The starting design is a 71-residue helical minibinder that sits against the strands and loops of its target, a bacteriocin from Desulfitobacteriaceae.

Target sequence: MKIRVSKKKTALLTLAMCSLLAFPAASYAETILVHASKSGAGYFISNWMEYKQASYSGSTEKLEYGFNTFLIHEDIAYAYSDGSRHAAKIVNGSGEHYGPWKWANEWSDLEVRHSGNTVNYYSVDWY

Starting design: RVFEAFNASQETFVALAEGLGPDGIRAFRRFRARSRELRHAAYDGMSDEEFDRRFLELLREMDEALERAEQ

In silico complex, binder last:
């Protein structure tokens, strides 16, 4: 039996060199600390707020999330952690939205114009 | 429970405040800020009796604020 790995080494060296020079702009991955979701047009008619708490690596992660109809329709996420940096995040019909980064023991507040019939609410971090 | 009480009262105050112009907007924003403070205190532990007392006080304050905004 013979393993055929004597391929175009020139192409491999080029890819390796390009990989070495490639900018790693997308190398930072976000970590989801807590997540909630609402799907269906009926959830985006009247005001409401809900609350979810989770543990992540020994930290308490709090997410308050909801919907506002006063003046304009908004999706809401407030994110808190007692042990990590974090930011609120919303994914709605108009895409991804991020609140300000906060240190532990502070709330990150995010309110964005509502769009779509499915909204995802997160607290996230980047390491 | 806690969120059902807030959600029901918030819907009523939204309807009333939107008809009152800038003073109504100011009153509702104050209600949201005070409501949030109470909710966050409740998340950290609060008896149902203490919550009910503070929530009723908040409702009374906001009813007075909306009444002033009608003038």
């Amino acid at each position: 039996m013979k393993i055929r790995v004597s391929k175009k080494k020139t192409a491999l060296l080029t890819l390796a060199m390009c990989s070495l020079l490639a900018f790693p702009a997308a190398s930072y991955a976000e970590t989801i600390l807590v997540h909630a979701s609402k799907s269906g047009a009926g959830y985006f008619i009247s005001n409401w707020m809900e609350y979810k708490q989770a543990s992540y690596s020994g930290s308490t992660e709090k997410l308050e999330y909801g919907f506002n109809t006063f003046l304009i329709h908004e999706d809401i996420a407030y994110a808190y952690s007692d042990g990590s940096r974090h930011a609120a995040k919303i994914v709605n019909g108009s895409g991804e939205h991020y609140g300000p980064w906060k240190w532990a023991n502070e709330w990150s507040d995010l309110e964005v114009r509502h769009s779509g019939n499915t909204v995802n609410y997160y607290s996230v971090d980047w390491y | 429970r806690v969120f059902e009480a807030f959600n029901a009262s918030q819907e009523t105050f939204v309807a009333l405040a939107e008809g009152l112009g800038p003073d109504g907007i100011r009153a509702f924003r104050r209600f949201r800020a005070r409501s949030r403070e109470l909710r966050h205190a409740a998340y950290d532990g609060m008896s149902d009796e203490e919550f009910d007392r503070r929530f009723l006080e908040l409702l009374r304050e906001m009813d007075e604020a909306l009444e002033r905004a009608e003038q």

All structures and effects on binding here are computed predictions, not measurements.

Binder helix 1 lays F3 on target M49, E50 and Y51, while N7 and E11 form hydrogen bonds. Binder V14, E18, I25 and F28 gather around the target's loop residue F70. Along helix 2, R36, R39, H40 and Y43 meet the target's acidic E64 and D109 and aromatic Y51, Y78 and W107. Each trial alters the baseline, meaning the best design so far.

## Trial 1

Does E11L/A17S/D44E give the target a stronger partner than the starting design? No, a weaker one is predicted, with no reliable placement on the target.

In the baseline, binder E11 hydrogen-bonds to target S46, A17 grazes target F70, and D44 forms a salt bridge with target K62. Leucine's side chain cannot hydrogen-bond, which may contribute to the loss.

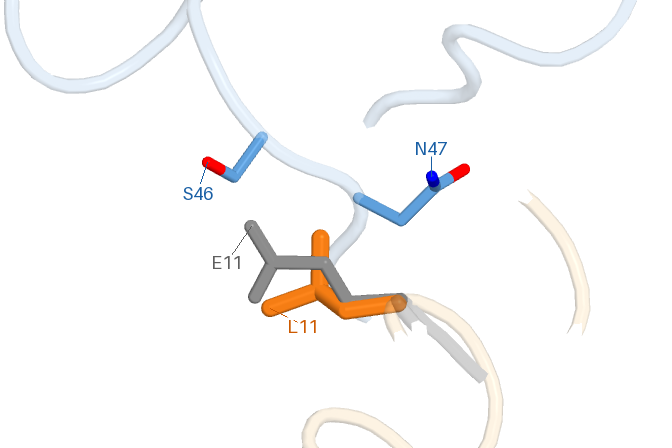
E11L overlaid on the baseline pose, with the old side chain gray, the new one orange and target S46 and N47 blue. In every panel, a dashed line is a polar contact in that particular model; only those that persist from model to model count as bonds in the text.

## Trial 2

Is R32A/H40F an upgrade? No, it is a predicted downgrade, and the binder's position becomes uncertain.

Binder R32 normally hydrogen-bonds to target N68, while H40 bonds to target E64 and rests against W107. Phenylalanine keeps a ring, but neither new side chain can supply those bonds, a plausible cost.

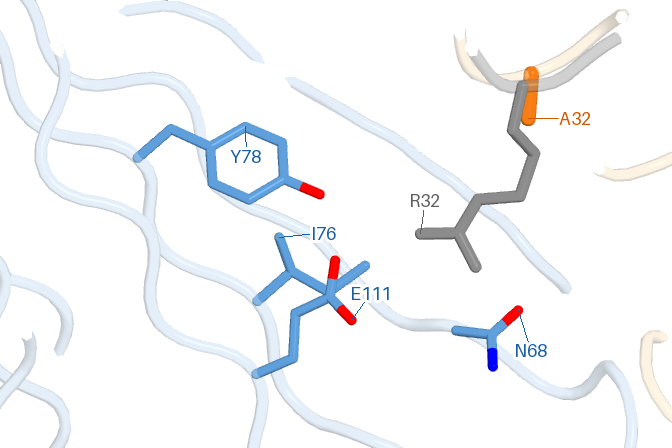
R32A overlaid on the baseline pose, near target N68, I76, Y78 and E111.

## Trial 3

Does E11D loosen the binder's hold? No, the predicted hold becomes firmer, and this design becomes the baseline.

Aspartate keeps the charge on a side chain one carbon shorter. It retains the hydrogen bond to target S46, packs against that residue, and adds bonds to the side chain and backbone of target N47. The shorter reach appears to suit this polar loop.

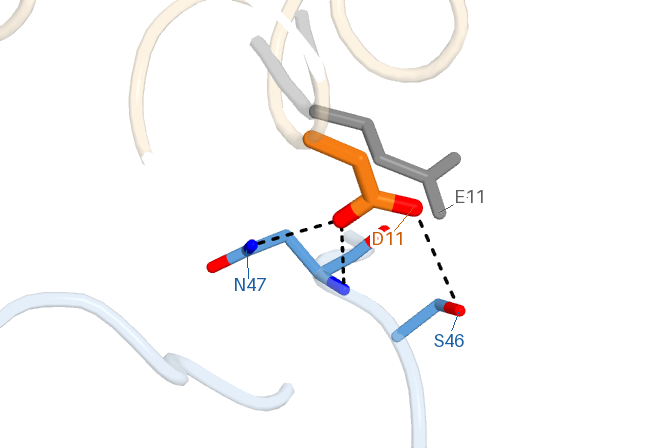
E11D beside target S46 and N47.

## Trial 4

Would D11A/R32H help or hurt the interaction? It hurts badly in the prediction, leaving no dependable pose.

Alanine removes the carboxylate that binder D11 offers target S46 and N47. Histidine may be too short to replace binder R32, which in this baseline bonds to target N47 and N68. Either loss could matter.

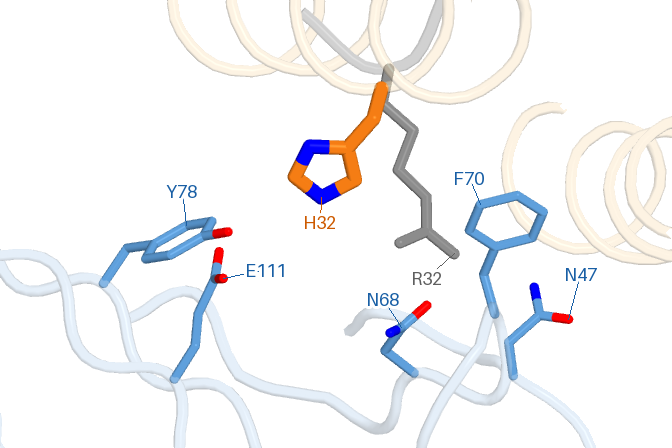
R32H among target N47, N68, F70, Y78 and E111.

## Trial 5

Suppose someone swaps in Q10S/R32S/Y43I: is that an upgrade? No, the computed result is a downgrade, with the docking unresolved.

Binder Q10 ordinarily leans on target N47, and Y43 lies against target Y51 and E64, hydrogen-bonding to the latter. Isoleucine has neither ring nor hydroxyl, and serine probably cannot reach R32's partners, target N47 and N68.

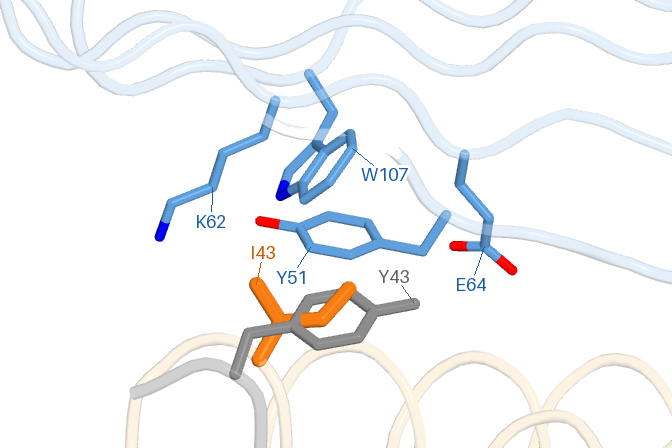
Y43I near target Y51, K62, E64 and W107.

## Trial 6

Does S9N/Q10A/F28Y/S47P make a stronger partner? Yes, a stronger one is predicted, and all four substitutions are carried forward.

Binder A10 still touches target N47, and Y28 keeps a ring against target F70. Binder positions 9 and 47 make no lasting target contact, though proline may stiffen the binder's loop. Elsewhere, H40 gains target Y78, and Y43 gains target W107 and a backbone hydrogen bond to target K62. Meanwhile, F3 loses target Y51 and N7 loses target W48 and M49. No single substitution can take the credit.

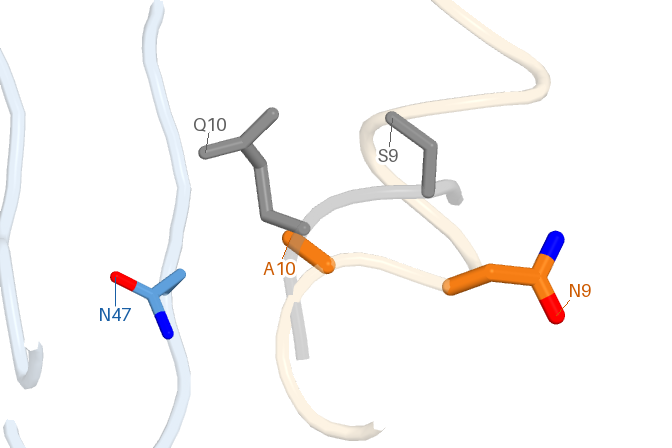
Q10A and S9N near target N47.

## Trial 7

Is D11L/R39W/Y43V an upgrade? No, it is modelled as a large downgrade, without a settled pose.

The substitutions remove the groups through which D11 bonds to target S46 and N47, and through which R39 and Y43 bond to target E64. Valine also lacks the ring that lies against target Y51 and W107. Disturbing both helices together may explain the size of the loss.

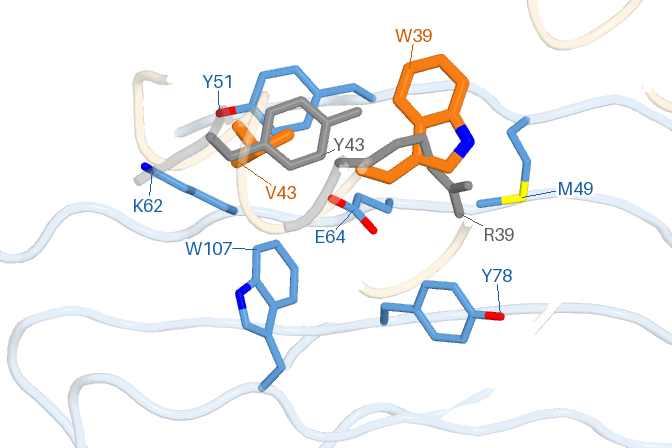
Y43V and R39W near target M49, Y51, E64 and W107.

## Trial 8

Does D11G/E18A/R39K reduce the binder's hold? Yes, the predicted hold falls sharply, and no clear placement emerges.

Glycine gives up D11's bonding group and may loosen helix 1. Alanine cannot reproduce E18's hydrogen bond to the backbone of target L71. Lysine preserves R39's charge, but whether it could still pair with target E64 is unknown.

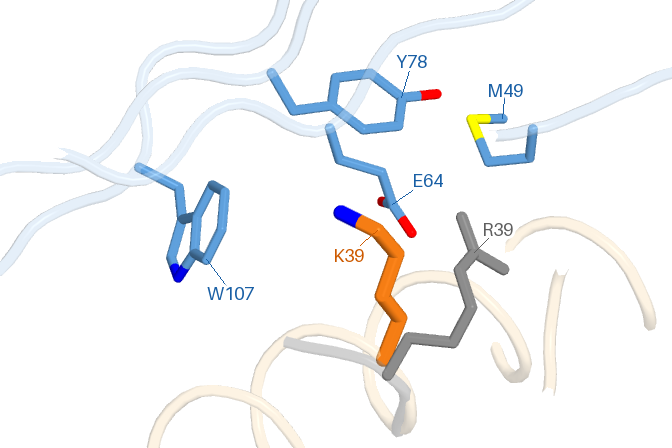
R39K overlaid on the baseline pose, near target M49, E64, Y78 and W107.

## Trial 9

Would I25V help or hurt? Neither, really: predicted binding is about the same, and the baseline keeps I25.

Valine is one carbon smaller but still branched and hydrophobic, and it nestles against target F70 and L71 as isoleucine does. The extra carbon seems to add little.

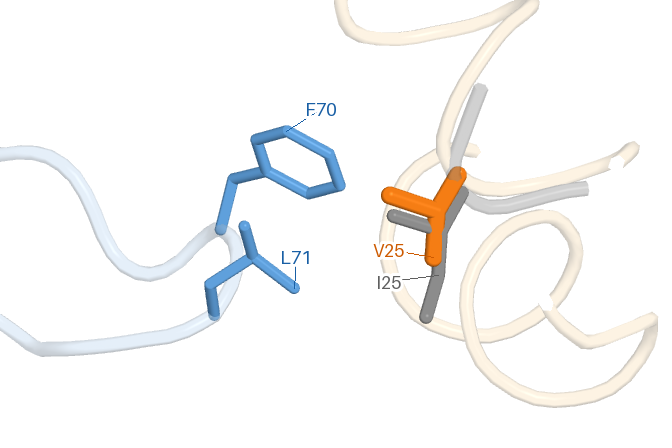
I25V beside target F70 and L71.

## Trial 10

Suppose E18V/Y28V/Y43V/D44V goes in: is that an upgrade? No, a steep downgrade is predicted, with no trustworthy pose.

In the baseline, binder E18 and Y28 both contact target F70, Y43 engages target Y51, E64 and W107, and D44 only brushes target K62 and Y80. Valine offers less reach, no side-chain hydrogen bonds and modest helix propensity, so both contacts and fold may suffer.

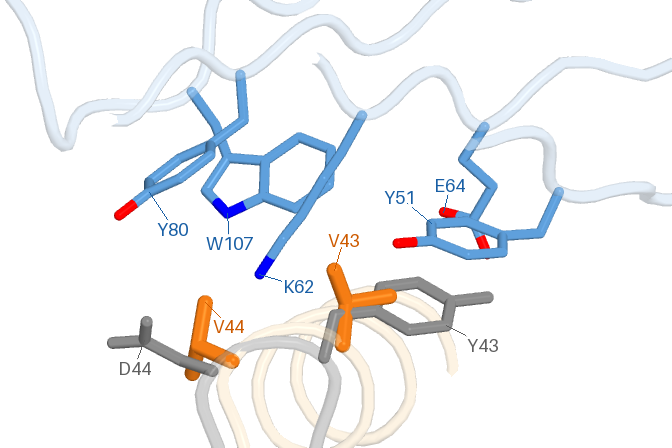
Y43V and D44V overlaid on the baseline pose, near target Y51, K62, E64, Y80 and W107.

## Trial 11

Does R32M/Y43F give the target a stronger partner? No, a much weaker one is predicted.

Binder R32 has a salt bridge with target E111 and touches F70, whereas M32 finds no stable contact. F43 keeps target Y51, W107 and the backbone bond to K62, but loses both packing and hydrogen bonding with target E64. Binder F3 gains contacts, while D11, R29 and H40 lose some packing. The missing links to target glutamates are a likely cause, though their shares cannot be separated.

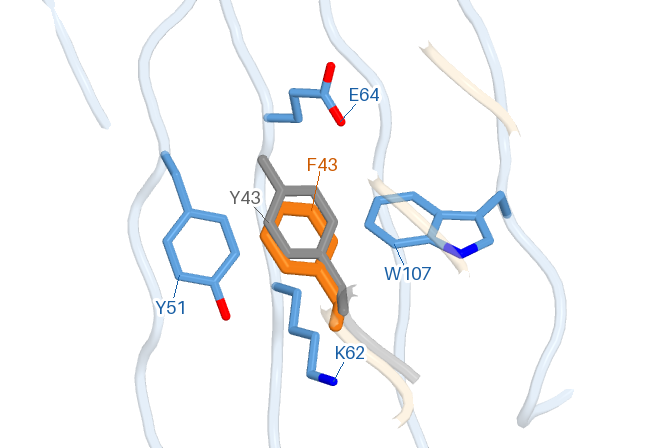
Y43F among target Y51, K62, E64 and W107.

## Trial 12

Is E18P/R32K/R39K/H40N an upgrade? No, it is computed to be a major downgrade, and the pose is uncertain.

Proline may distort helix 1 where E18 meets target F70 and L71. The lysines keep their charge but lack arginine's broad bonding group for target E111 and E64. Asparagine gives up the H40 ring that touches target Y78 and W107.

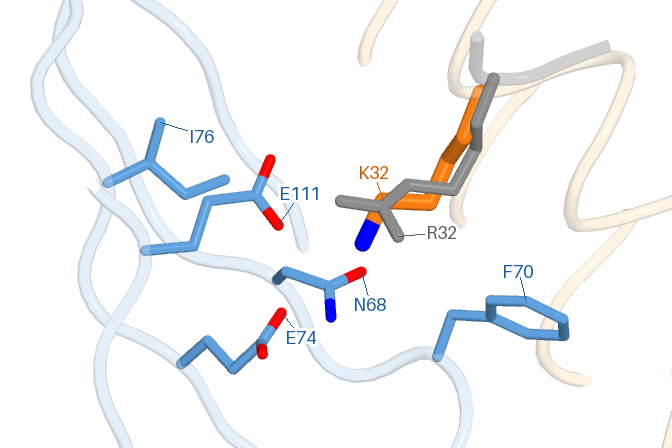
R32K overlaid on the baseline pose, near target N68, F70, E74 and E111.

## Trial 13

Does D11H/H40V/Y43R weaken the hold? Yes, greatly, according to a prediction that cannot place the binder reliably.

Histidine replaces the compact acid beside target S46 and N47. Arginine could in principle pair with target E64, but the binder loses the rings at 40 and 43, which probably fit target Y51, Y78 and W107 better.

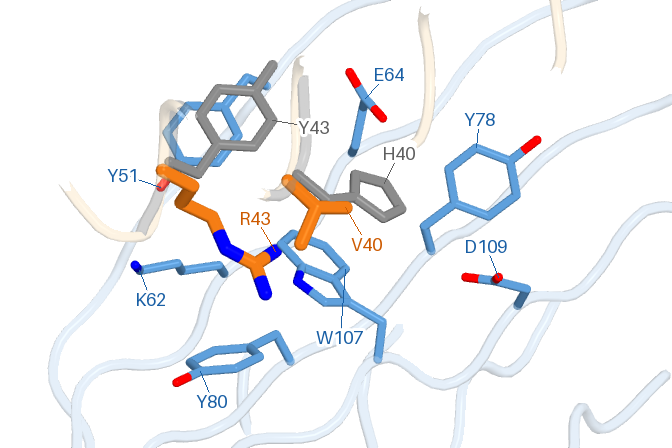
Y43R and H40V overlaid on the baseline pose, near target Y51, E64, Y78 and W107.

## Trial 14

Would I25R/Y28S help or hurt? It is expected to hurt severely, and no convincing pose remains.

Binder I25 and Y28 normally cover target F70, with I25 also reaching target L71. A charged arginine and a small polar serine are probably poor companions for this hydrophobic loop.

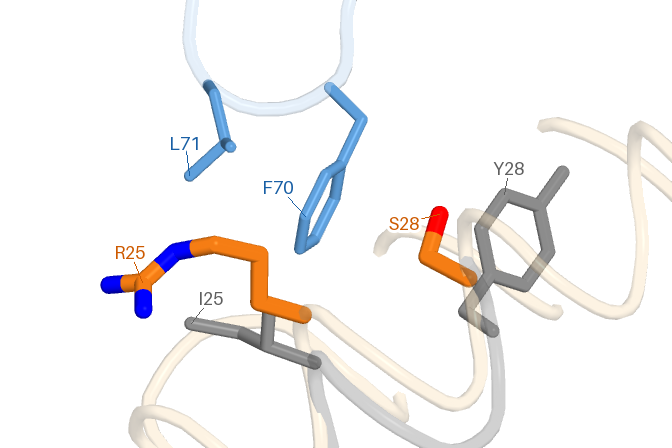
I25R and Y28S beside target F70 and L71.

## Trial 15

Suppose someone swaps in L59V/R60D: is that an upgrade? Yes, it is a predicted upgrade and becomes the baseline.

Both positions lie in helix 3, without sustained target contact before or after. In helix 1, F3, F6 and N7 gain packing on target E50, M49 and W48, respectively. Binder R29 and R32 lose target F70, and Y43 loses its backbone bond to target K62. The helices may settle differently, but the contacts do not clearly explain the gain.

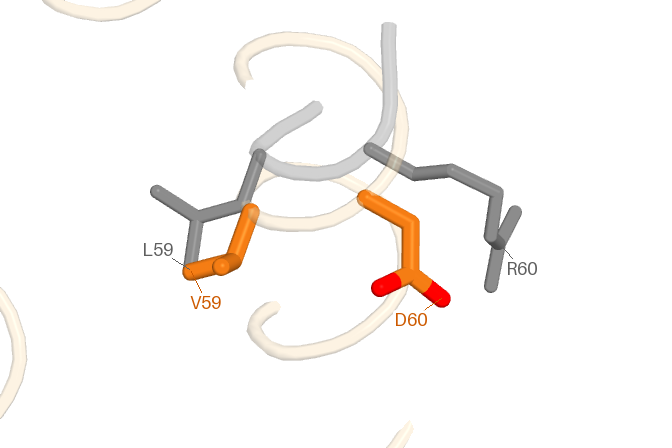
L59V and R60D, with no target residue close enough to draw.

## Trial 16

Does V2A/R34L/L56S make a stronger partner? Yes, a much stronger one is predicted, and it becomes the baseline.

These positions, one in each helix, do not engage the target steadily in either design. Elsewhere, binder R32 gains a hydrogen bond to target N68 and a salt bridge with target E74, while D11 loses its bond to target S46. Better seating of R32 may contribute, though any such effect is indirect.

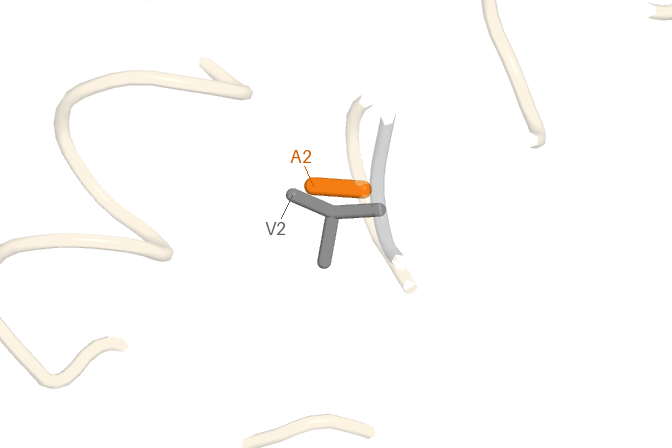
V2A, with no target residue near enough to show.

## Trial 17

Is R36L/R39K an upgrade? No, the prediction is a large downgrade with no well-defined pose.

Binder R36 lies on target Y78 and pairs with target D109, while R39 pairs with target E64. Leucine cannot form the first salt bridge, and lysine may alter the second.

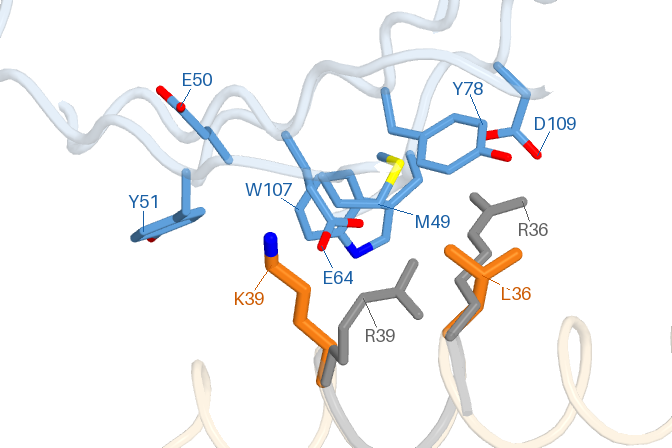
R39K and R36L overlaid on the baseline pose, near target E64, Y78, W107 and D109.

## Trial 18

Does R36M alone reduce the hold? Yes, the modelled hold drops steeply, and the placement is unreliable.

Methionine is long enough that it might still lie on target Y78, but it has no charge for target D109. This isolated substitution suggests that arginine's charged tip matters, consistent with the leucine variant.

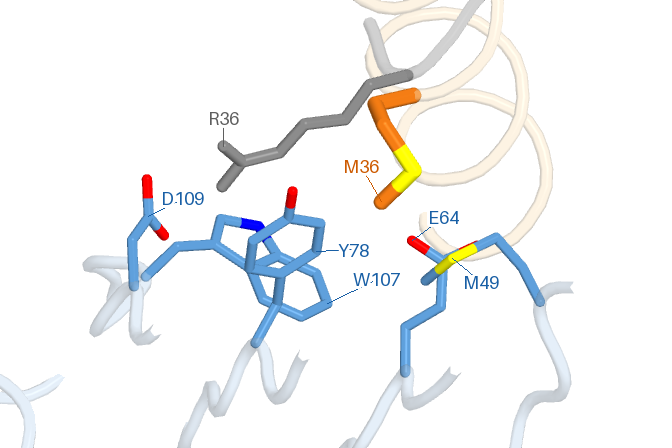
R36M overlaid on the baseline pose, near target Y78, W107 and D109.

## Trial 19

Would H40Y/Y43N help or hurt? It is predicted to hurt greatly, leaving the docking in doubt.

Binder H40 and Y43 both hydrogen-bond to target E64 amid target Y51, Y78 and W107. Tyrosine may crowd position 40, while asparagine may fall short at 43, even though both can form hydrogen bonds.

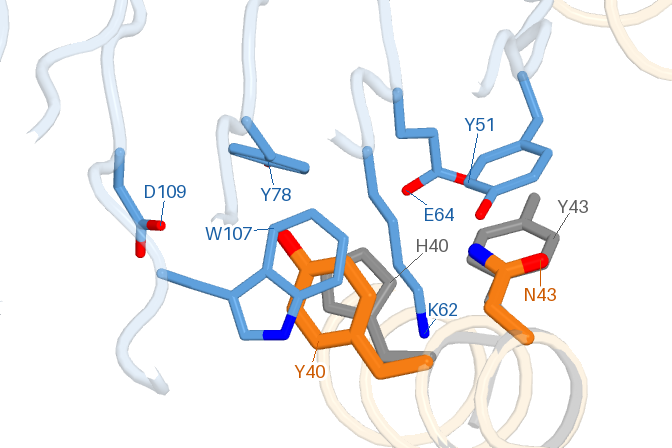
H40Y and Y43N overlaid on the baseline pose, near target Y51, E64, Y78 and W107.

## What the target wants

The best design comes from trial 16 and is predicted to bind far better than the start, with a confidently modelled interface. It carries E11D, S9N/Q10A/F28Y/S47P, L59V/R60D and V2A/R34L/L56S.

Final design: RAFEAFNANADTFVALAEGLGPDGIRAYRRFRALSRELRHAAYDGMPDEEFDRRFSELVDEMDEALERAEQ

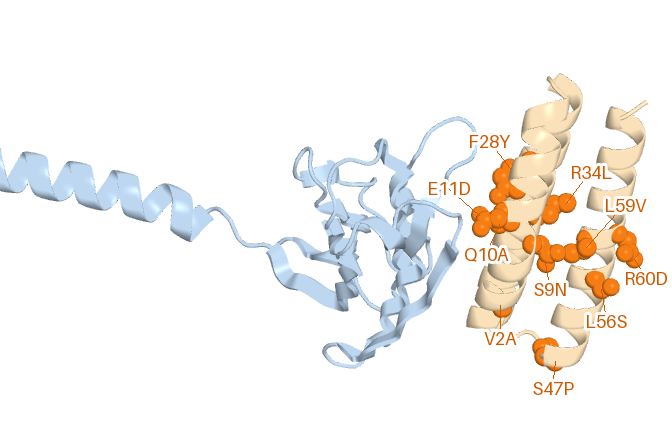
The final complex, with the target pale blue, the binder pale orange and side chains that differ from the start as orange spheres.

The predictions favor a short acid at binder position 11, facing target S46 and N47, and arginine at 36, facing target Y78 and D109. Single substitutions support both choices. Around target F70 and L71, they favor hydrophobic cover, with isoleucine or valine at binder position 25 and an aromatic ring at 28, alongside V14 and E18.

Combined substitutions suggest keeping binder R32 for target N68, E74 and E111, and R39 for target E64. They also favor binder H40 and Y43, whose polar rings bond to target E64 while packing among its aromatic neighbors.

The predictions argue against stripping these charges and bonding groups, shrinking the rings, or placing polar side chains at both 25 and 28. With that face preserved, positions outside the interface are worth varying, since they too can improve predicted binding.